A binder for this site on the DUF1285 domain-containing protein had to cover aromatic and aliphatic side chains spread over helices, strands and loops, while accommodating the charged groups among them. All structures and outcomes reported here came from a structural model and remain plausible but untested predictions.

Target sequence: MESRDGTMNTHDENGKDYAELPEYIREIMEAGGGIEDIRLDADGNWFHNGESFVNERIIDFFNRSVDVTRDGTFVLRYAGFIYPITVEDAPVFVSGIIVKGFGVFEQVVLQLSLGTEERLAPHTLFYREKSGLYCYVREGKLLAKFRRSPSFQLLERLEESEDTFYISICGEKIVLTEKTGGDQGEGD

Starting minibinder, 93 residues: NEKLREAANELRRYVKEFYDAGEIDSEKHDLAIDMIDFLEEDGTEVAAQRLQLVLDIYRASVAEGLTADEIMDNLIPALMQGLYEINADAHRQ

Co-folded model of the target and the binder:
């Protein structure tokens, strides 16, 4: 007598939320109430229904769990569950960098709020006025924003040319801004 | 407190038994253990009440004949709710 594909079944949006549980268990699982507003702001602070998270272990868990679905929805993904979140700016932050090698052999290893490391893809670097330095990680999947220290380490490389401001990094010249009316093409 | 520790120990034992038997993967095991550890270290009455509720969910799930994976699918969200409650309680302090 069960319907597998009712039109009202929105639980199959890459989630595991099938309501086949006993009423007691379902009520417990629903005890969190309605929609939880989990939000990541532009500075990397997490909020639950407008109240900041202050516990460092919870914050680290959220930072490690951030992901994006195929349709572009930011989520917390853990143990097969996904929960939509609001990301105001970038879902990932670069907390540090490690520079190895020199010249064309230079590699910059990003230390990410995801708890992982990966090499910088230099051509994904861009600067946004009033916001800061960014790149893409996870093969272009997730935008990452540089925190102050690693941002400073890279931006102290800034050089001026006739029409641009650029940095030399990983054997490449990366234009961050145009001097007159230009747009930063790589960020978009 | 002794009730908080006993609840945490009991839940960790059940989760470990599932893992050792190969009935759940390491991702579910490690996450559950981390959350149980967090609630025990927090040590508040809110954390203690949450751990007791999670034990009740475990027992109800066993009584319903659920598989280890199904039981963990009930336990993990219940533990996660405890993290929200601890944060809300900290703001009231």

Each design was made from the best one so far, called the parent, and only improvements were carried forward.

D34E lengthened Asp34 in binder helix 2, which only grazed target Arg57. Following this change, the complex showed improved predicted binding, and the design became the parent. Glu34 formed a salt bridge with target Arg64, although the benefit may have come from reach more than charge.

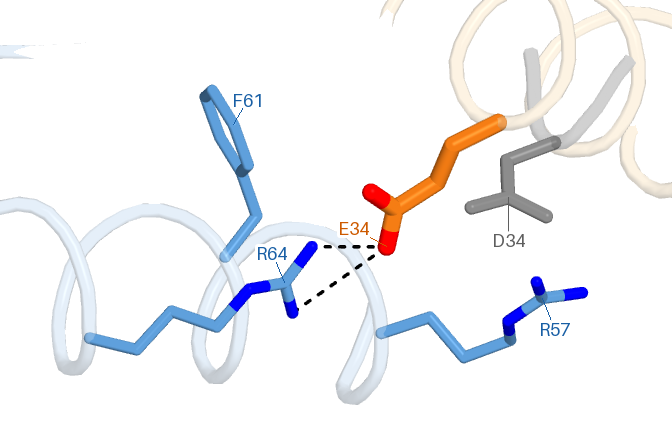
D34E, with the old side chain in gray, the new one in orange and target Arg57, Phe61 and Arg64 in blue. Only one of the repeated predictions is pictured each time, with dashes for its possible hydrogen bonds; the description keeps to bonds found in a majority of the models.

L83A shortened Leu83 in binder helix 4, which rested against target Ile58. Relative to the parent, the prediction was far worse. The binder could not be placed reliably, perhaps because alanine left a hydrophobic gap.

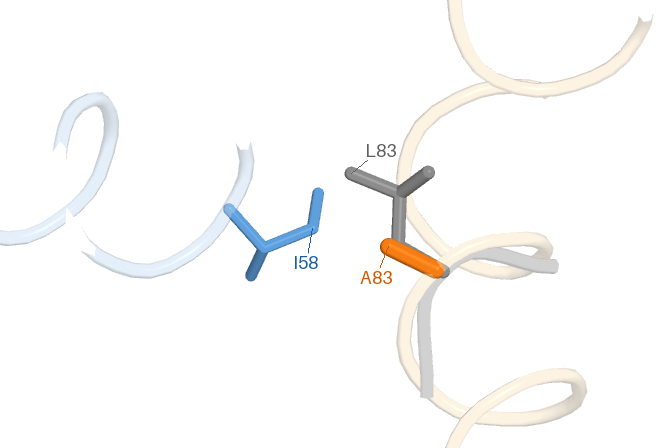
L83A beside target Ile58.

R92A removed a helix 4 arginine that had no persistent target contact. The computed verdict was neutral. Ala92 also stayed clear of the target, suggesting that this side chain contributed little.

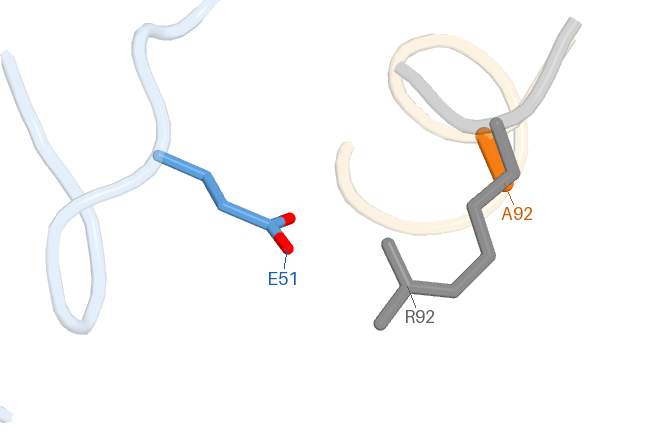
R92A with target Glu51.

N87Q extended Asn87 in binder helix 4, which touched target Phe53 and hydrogen-bonded to the backbone of Ser52 and Val54. The binder was expected to hold about as tightly, and Asn87 stayed. Gln87 lost the bond to target Val54 but reached His48, possibly an even trade.

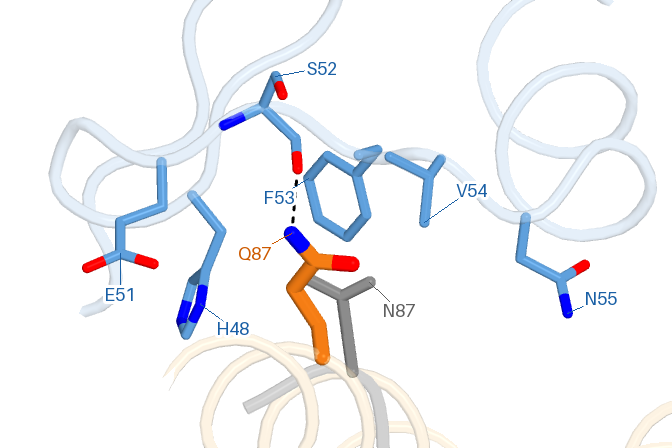
N87Q with target His48, Ser52, Phe53 and Val54.

M80Q, Y84L and H91K altered helix 4 together. Binder Met80 had touched target Phe61, Phe62 and Tyr78; binder Tyr84, target Glu36, Ile38, His48 and Phe53; and binder His91, target Glu51 and the Ser52 backbone. These changes yielded a far looser predicted binder, with no dependable pose. Placing polar glutamine among aromatic rings may have been costly, but this design could not apportion the loss.

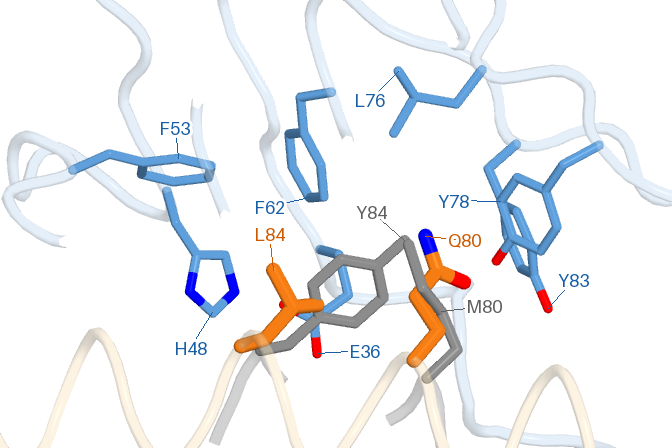
Y84L and M80Q with target His48, Phe53, Phe62 and Tyr78.

E41K reversed the charge of Glu41 in binder helix 2, a salt-bridge partner of target Arg57. Following the change, modelled binding was impaired. The binder's placement became uncertain, plausibly because lysine and arginine repelled each other.

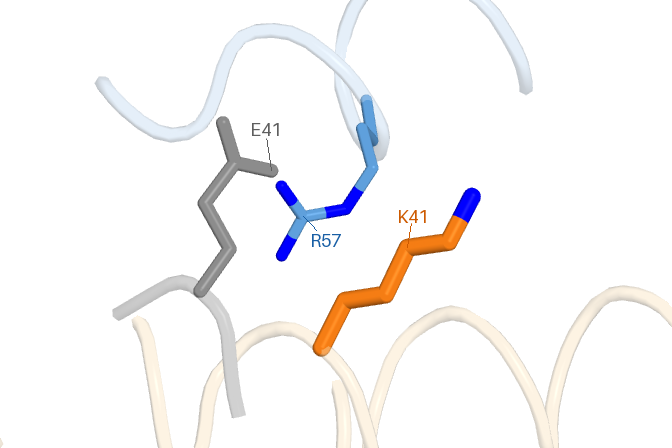
E41K beside target Arg57.

Y84L alone replaced the binder ring that lay against target Glu36, Ile38, His48 and Phe53. The prediction was about equivalent to the parent's, so Tyr84 remained. Leucine still covered target His48 and Phe53, which apparently sufficed. The earlier triple loss therefore probably involved M80Q, H91K or the combination.

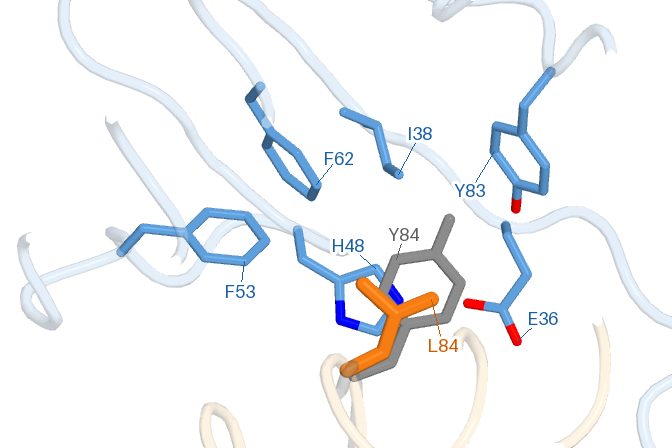
Y84L with target Glu36, Ile38, His48 and Phe53.

H91Y enlarged binder His91, which touched target Glu51 and hydrogen-bonded to the Ser52 backbone. The computed verdict was a loss. No reliable arrangement emerged, but tyrosine may have been too bulky for this spot.

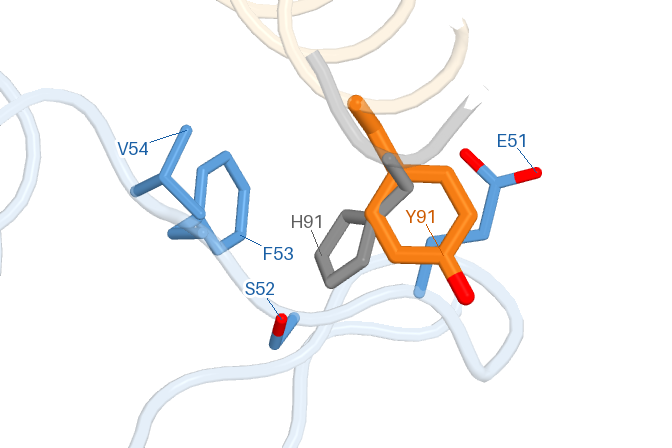
H91Y with target Glu51, Ser52, Phe53 and Val54.

Y84K put a charge where binder Tyr84 met target Glu36, Ile38, His48 and Phe53. The binder was expected to hold far less tightly, and its position was unresolved. Since leucine had been tolerated, the likely cost was burying a charge on a surface suited to nonpolar contact.

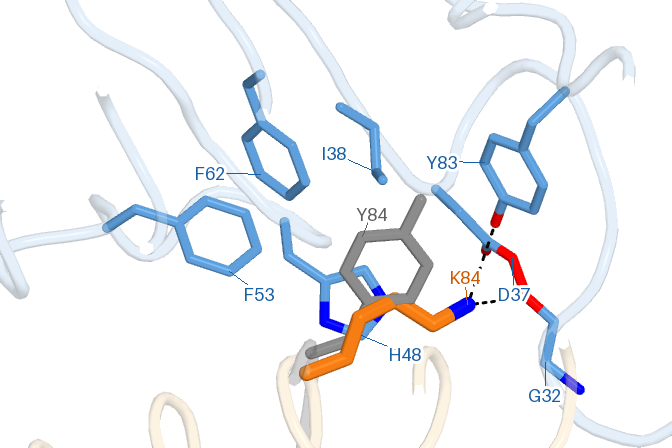
Y84K with target Ile38, His48 and Phe53.

E27L replaced Glu27 in binder helix 2, which touched target Ala79 and hydrogen-bonded to its backbone. This change yielded a looser predicted binder. The new contacts could not be established, but a leucine side chain cannot hydrogen-bond and may have released that target loop.

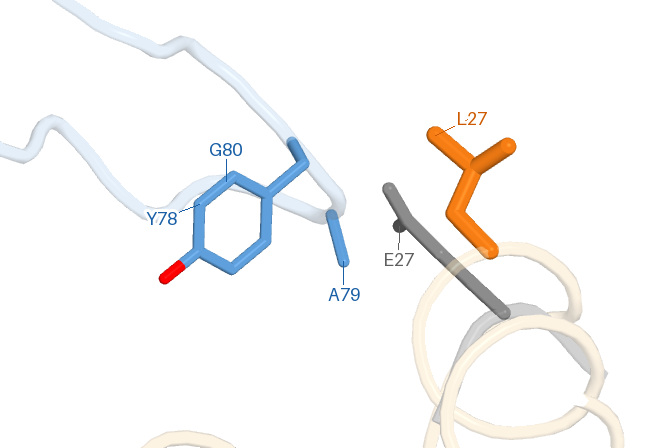
E27L with target Tyr78, Ala79 and Gly80.

D73N neutralized Asp73 in binder helix 4, which formed a salt bridge with target Lys16. Following the change, predicted binding improved, and Asn73 was carried forward. It lay against target Phe81 instead, while binder helix 3 lost contacts with target Pro22, Ile28 and Met29. A neutral amide was probably easier to bury beside an aromatic ring than a carboxylate.

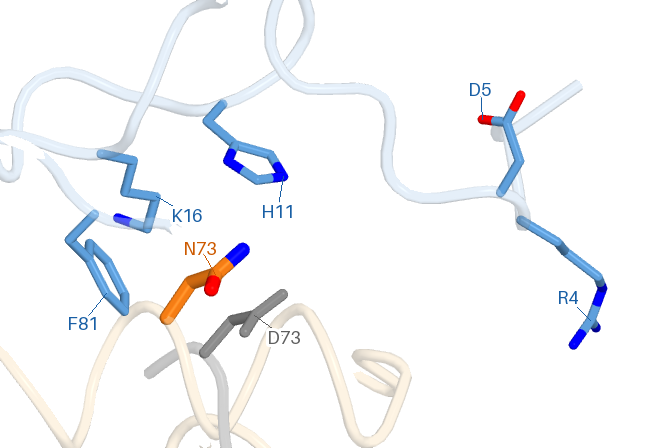
D73N with target Lys16 and Phe81.

L31V trimmed Leu31 in binder helix 2, which contacted target Phe61, Tyr78 and Ala79. Against the parent, the prediction was far better, and this design took its place. Val31 retained target Phe61 and Ala79. The smaller residue may have relieved crowding, although the contacts alone did not explain so large a gain.

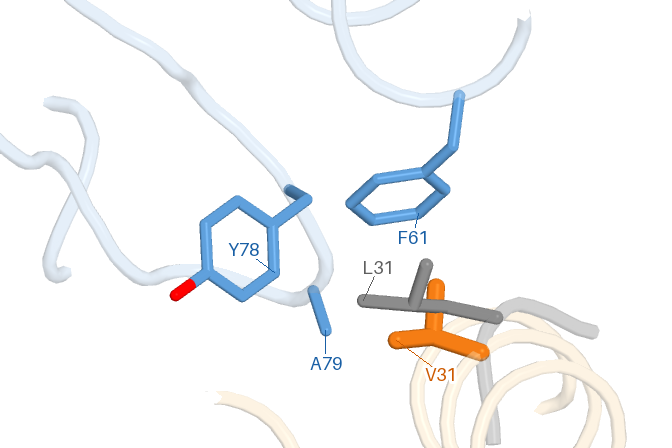
L31V with target Phe61, Tyr78 and Ala79.

F38I replaced Phe38 in binder helix 2, whose ring lay across target Arg57, Ile58 and Phe61. The computed verdict was a gain, and the change was kept. Ile38 touched target Arg57 and Ile58, the binder shifted, and its Glu34 gained a salt bridge to target Arg57. A compact side chain may again have let the helix settle more comfortably.

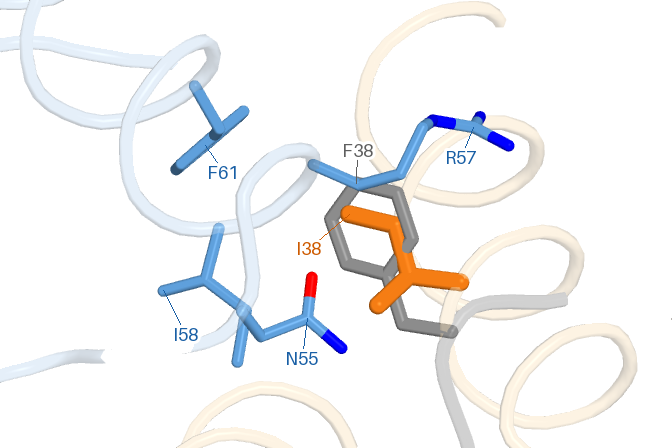
F38I with target Asn55, Arg57, Ile58 and Phe61.

E34Q removed the charge through which binder Glu34 paired with target Arg57 and Arg64. The binder was expected to hold about as tightly, and the parent stood. Gln34 merely brushed target Phe61, implying that the salt bridges had added little net stability, as is common for ion pairs near water.

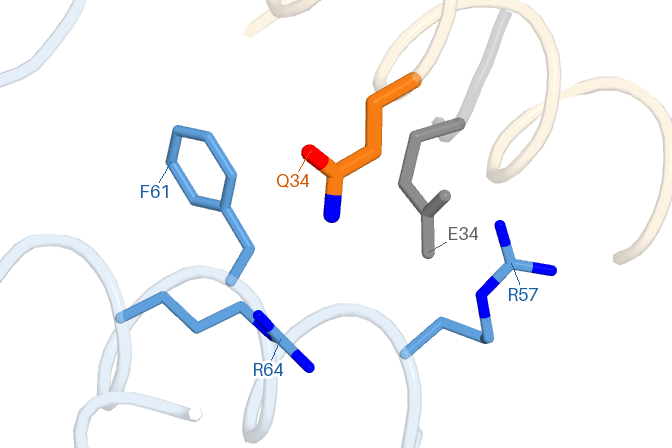
E34Q with target Arg57, Phe61 and Arg64.

E70Q, M80Q and Y84Q placed glutamines along binder helix 4. Glu70 had no lasting target contact, whereas Met80 met target Phe61, Phe62 and Tyr78, and binder Tyr84 met target Glu36, Ile38, His48 and Phe53. Together they yielded a far looser predicted binder. In a shifted pose, binder Gln80 hydrogen-bonded to target Tyr78, and binder Gln84 touched only target His48. Lost hydrophobic contact was the likely cause, although no change was isolated.

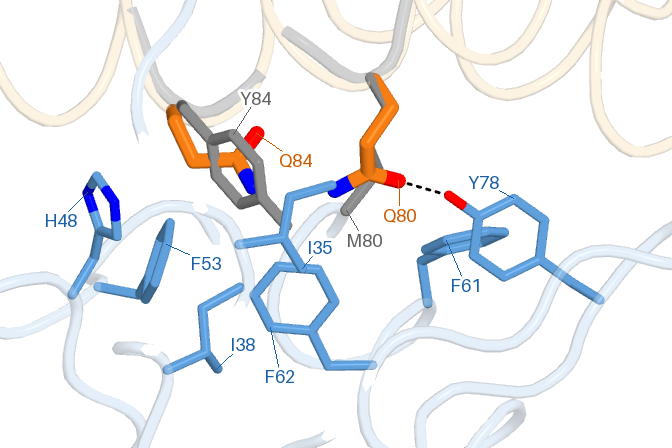
Y84Q and M80Q, with the old binder laid onto the new pose, near target His48, Phe53, Phe61, Phe62 and Tyr78.

E41A removed the binder carboxylate at position 41 that paired with target Arg57. Following the change, modelled binding was essentially unchanged, and Glu41 stayed. Alanine scarcely reached the arginine, and binder Glu34 lost its bridge to it as well. The E41K penalty, though seen in an earlier parent, thus probably reflected the added positive charge more than the missing bridge.

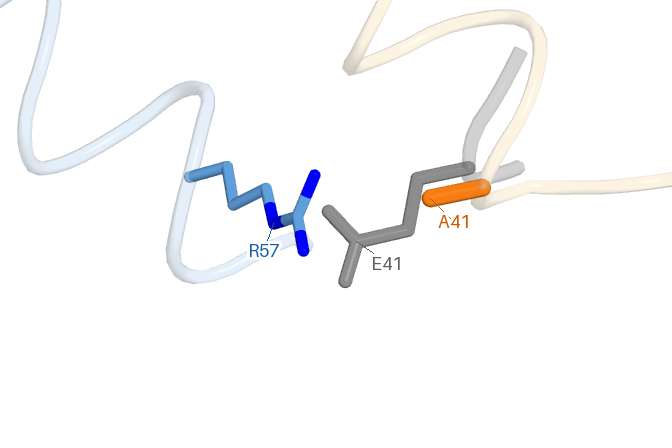
E41A beside target Arg57.

E34K, P77R and N87L changed binder helices 2 and 4. Glu34 had paired with target Arg57 and Arg64, binder Pro77 had touched target Phe81, and binder Asn87 had met target Phe53 and the Ser52 and Val54 backbone. Compared with the parent, the prediction was better, and all three were kept. In a shifted pose, binder Arg77 touched target Tyr18 and Phe81 and formed a salt bridge with Asp17. Binder Leu87 lay against target His48, Phe53 and Ile58, while binder Lys34 touched target Phe61 near the like charge of Arg64. The new packing and ion pair may have outweighed that repulsion and the lost hydrogen bonds, but no single change could be credited.

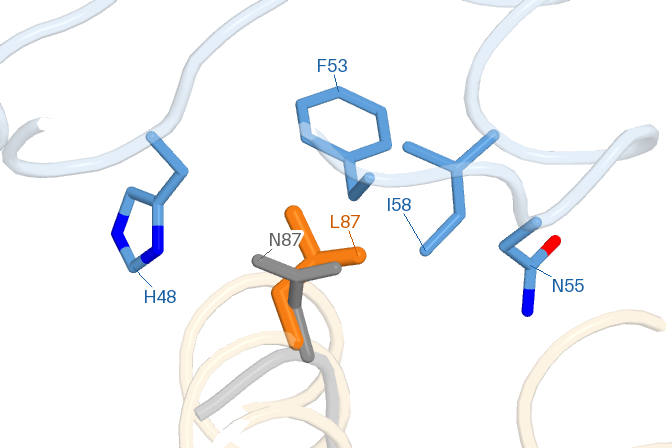
N87L, with the old binder laid onto the new pose, near target His48, Phe53, Asn55 and Ile58.

This last design was the best overall. It differed from the start by L31V, D34K, F38I, D73N, P77R and N87L, and was predicted to bind far better, with a confidently modelled interface.

Final sequence: NEKLREAANELRRYVKEFYDAGEIDSEKHDVAIKMIDILEEDGTEVAAQRLQLVLDIYRASVAEGLTADEIMNNLIRALMQGLYEILADAHRQ

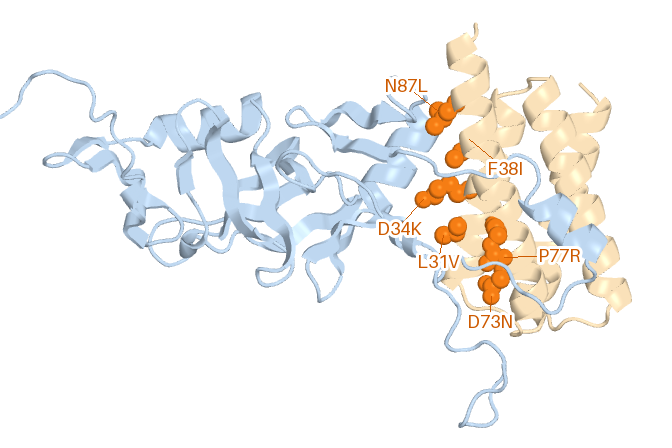
The final complex, with the target in pale blue, the binder in pale orange and side chains that differ from the start as orange spheres.

Overall, the predictions favored a hydrophobic face on binder helices 2 and 4. Helix 2 did best with compact branched residues, Val31 against target Phe61 and Ala79, and binder Ile38 against target Arg57 and Ile58. On helix 4, the models favored neutral Asn73, leucine over alanine at 83, tyrosine or leucine at 84 and, judging from combined changes only, Met80. Binder Lys34, Arg77 and Leu87 were supported only as a set. At the margins, the predictions preferred binder Glu27 to leucine and His91 to tyrosine, whereas the salt bridges from positions 34 and 41 appeared dispensable. They argued against lysine at binder position 41 or 84, and against making positions 80 and 84 both polar where they faced the target's aromatic rings.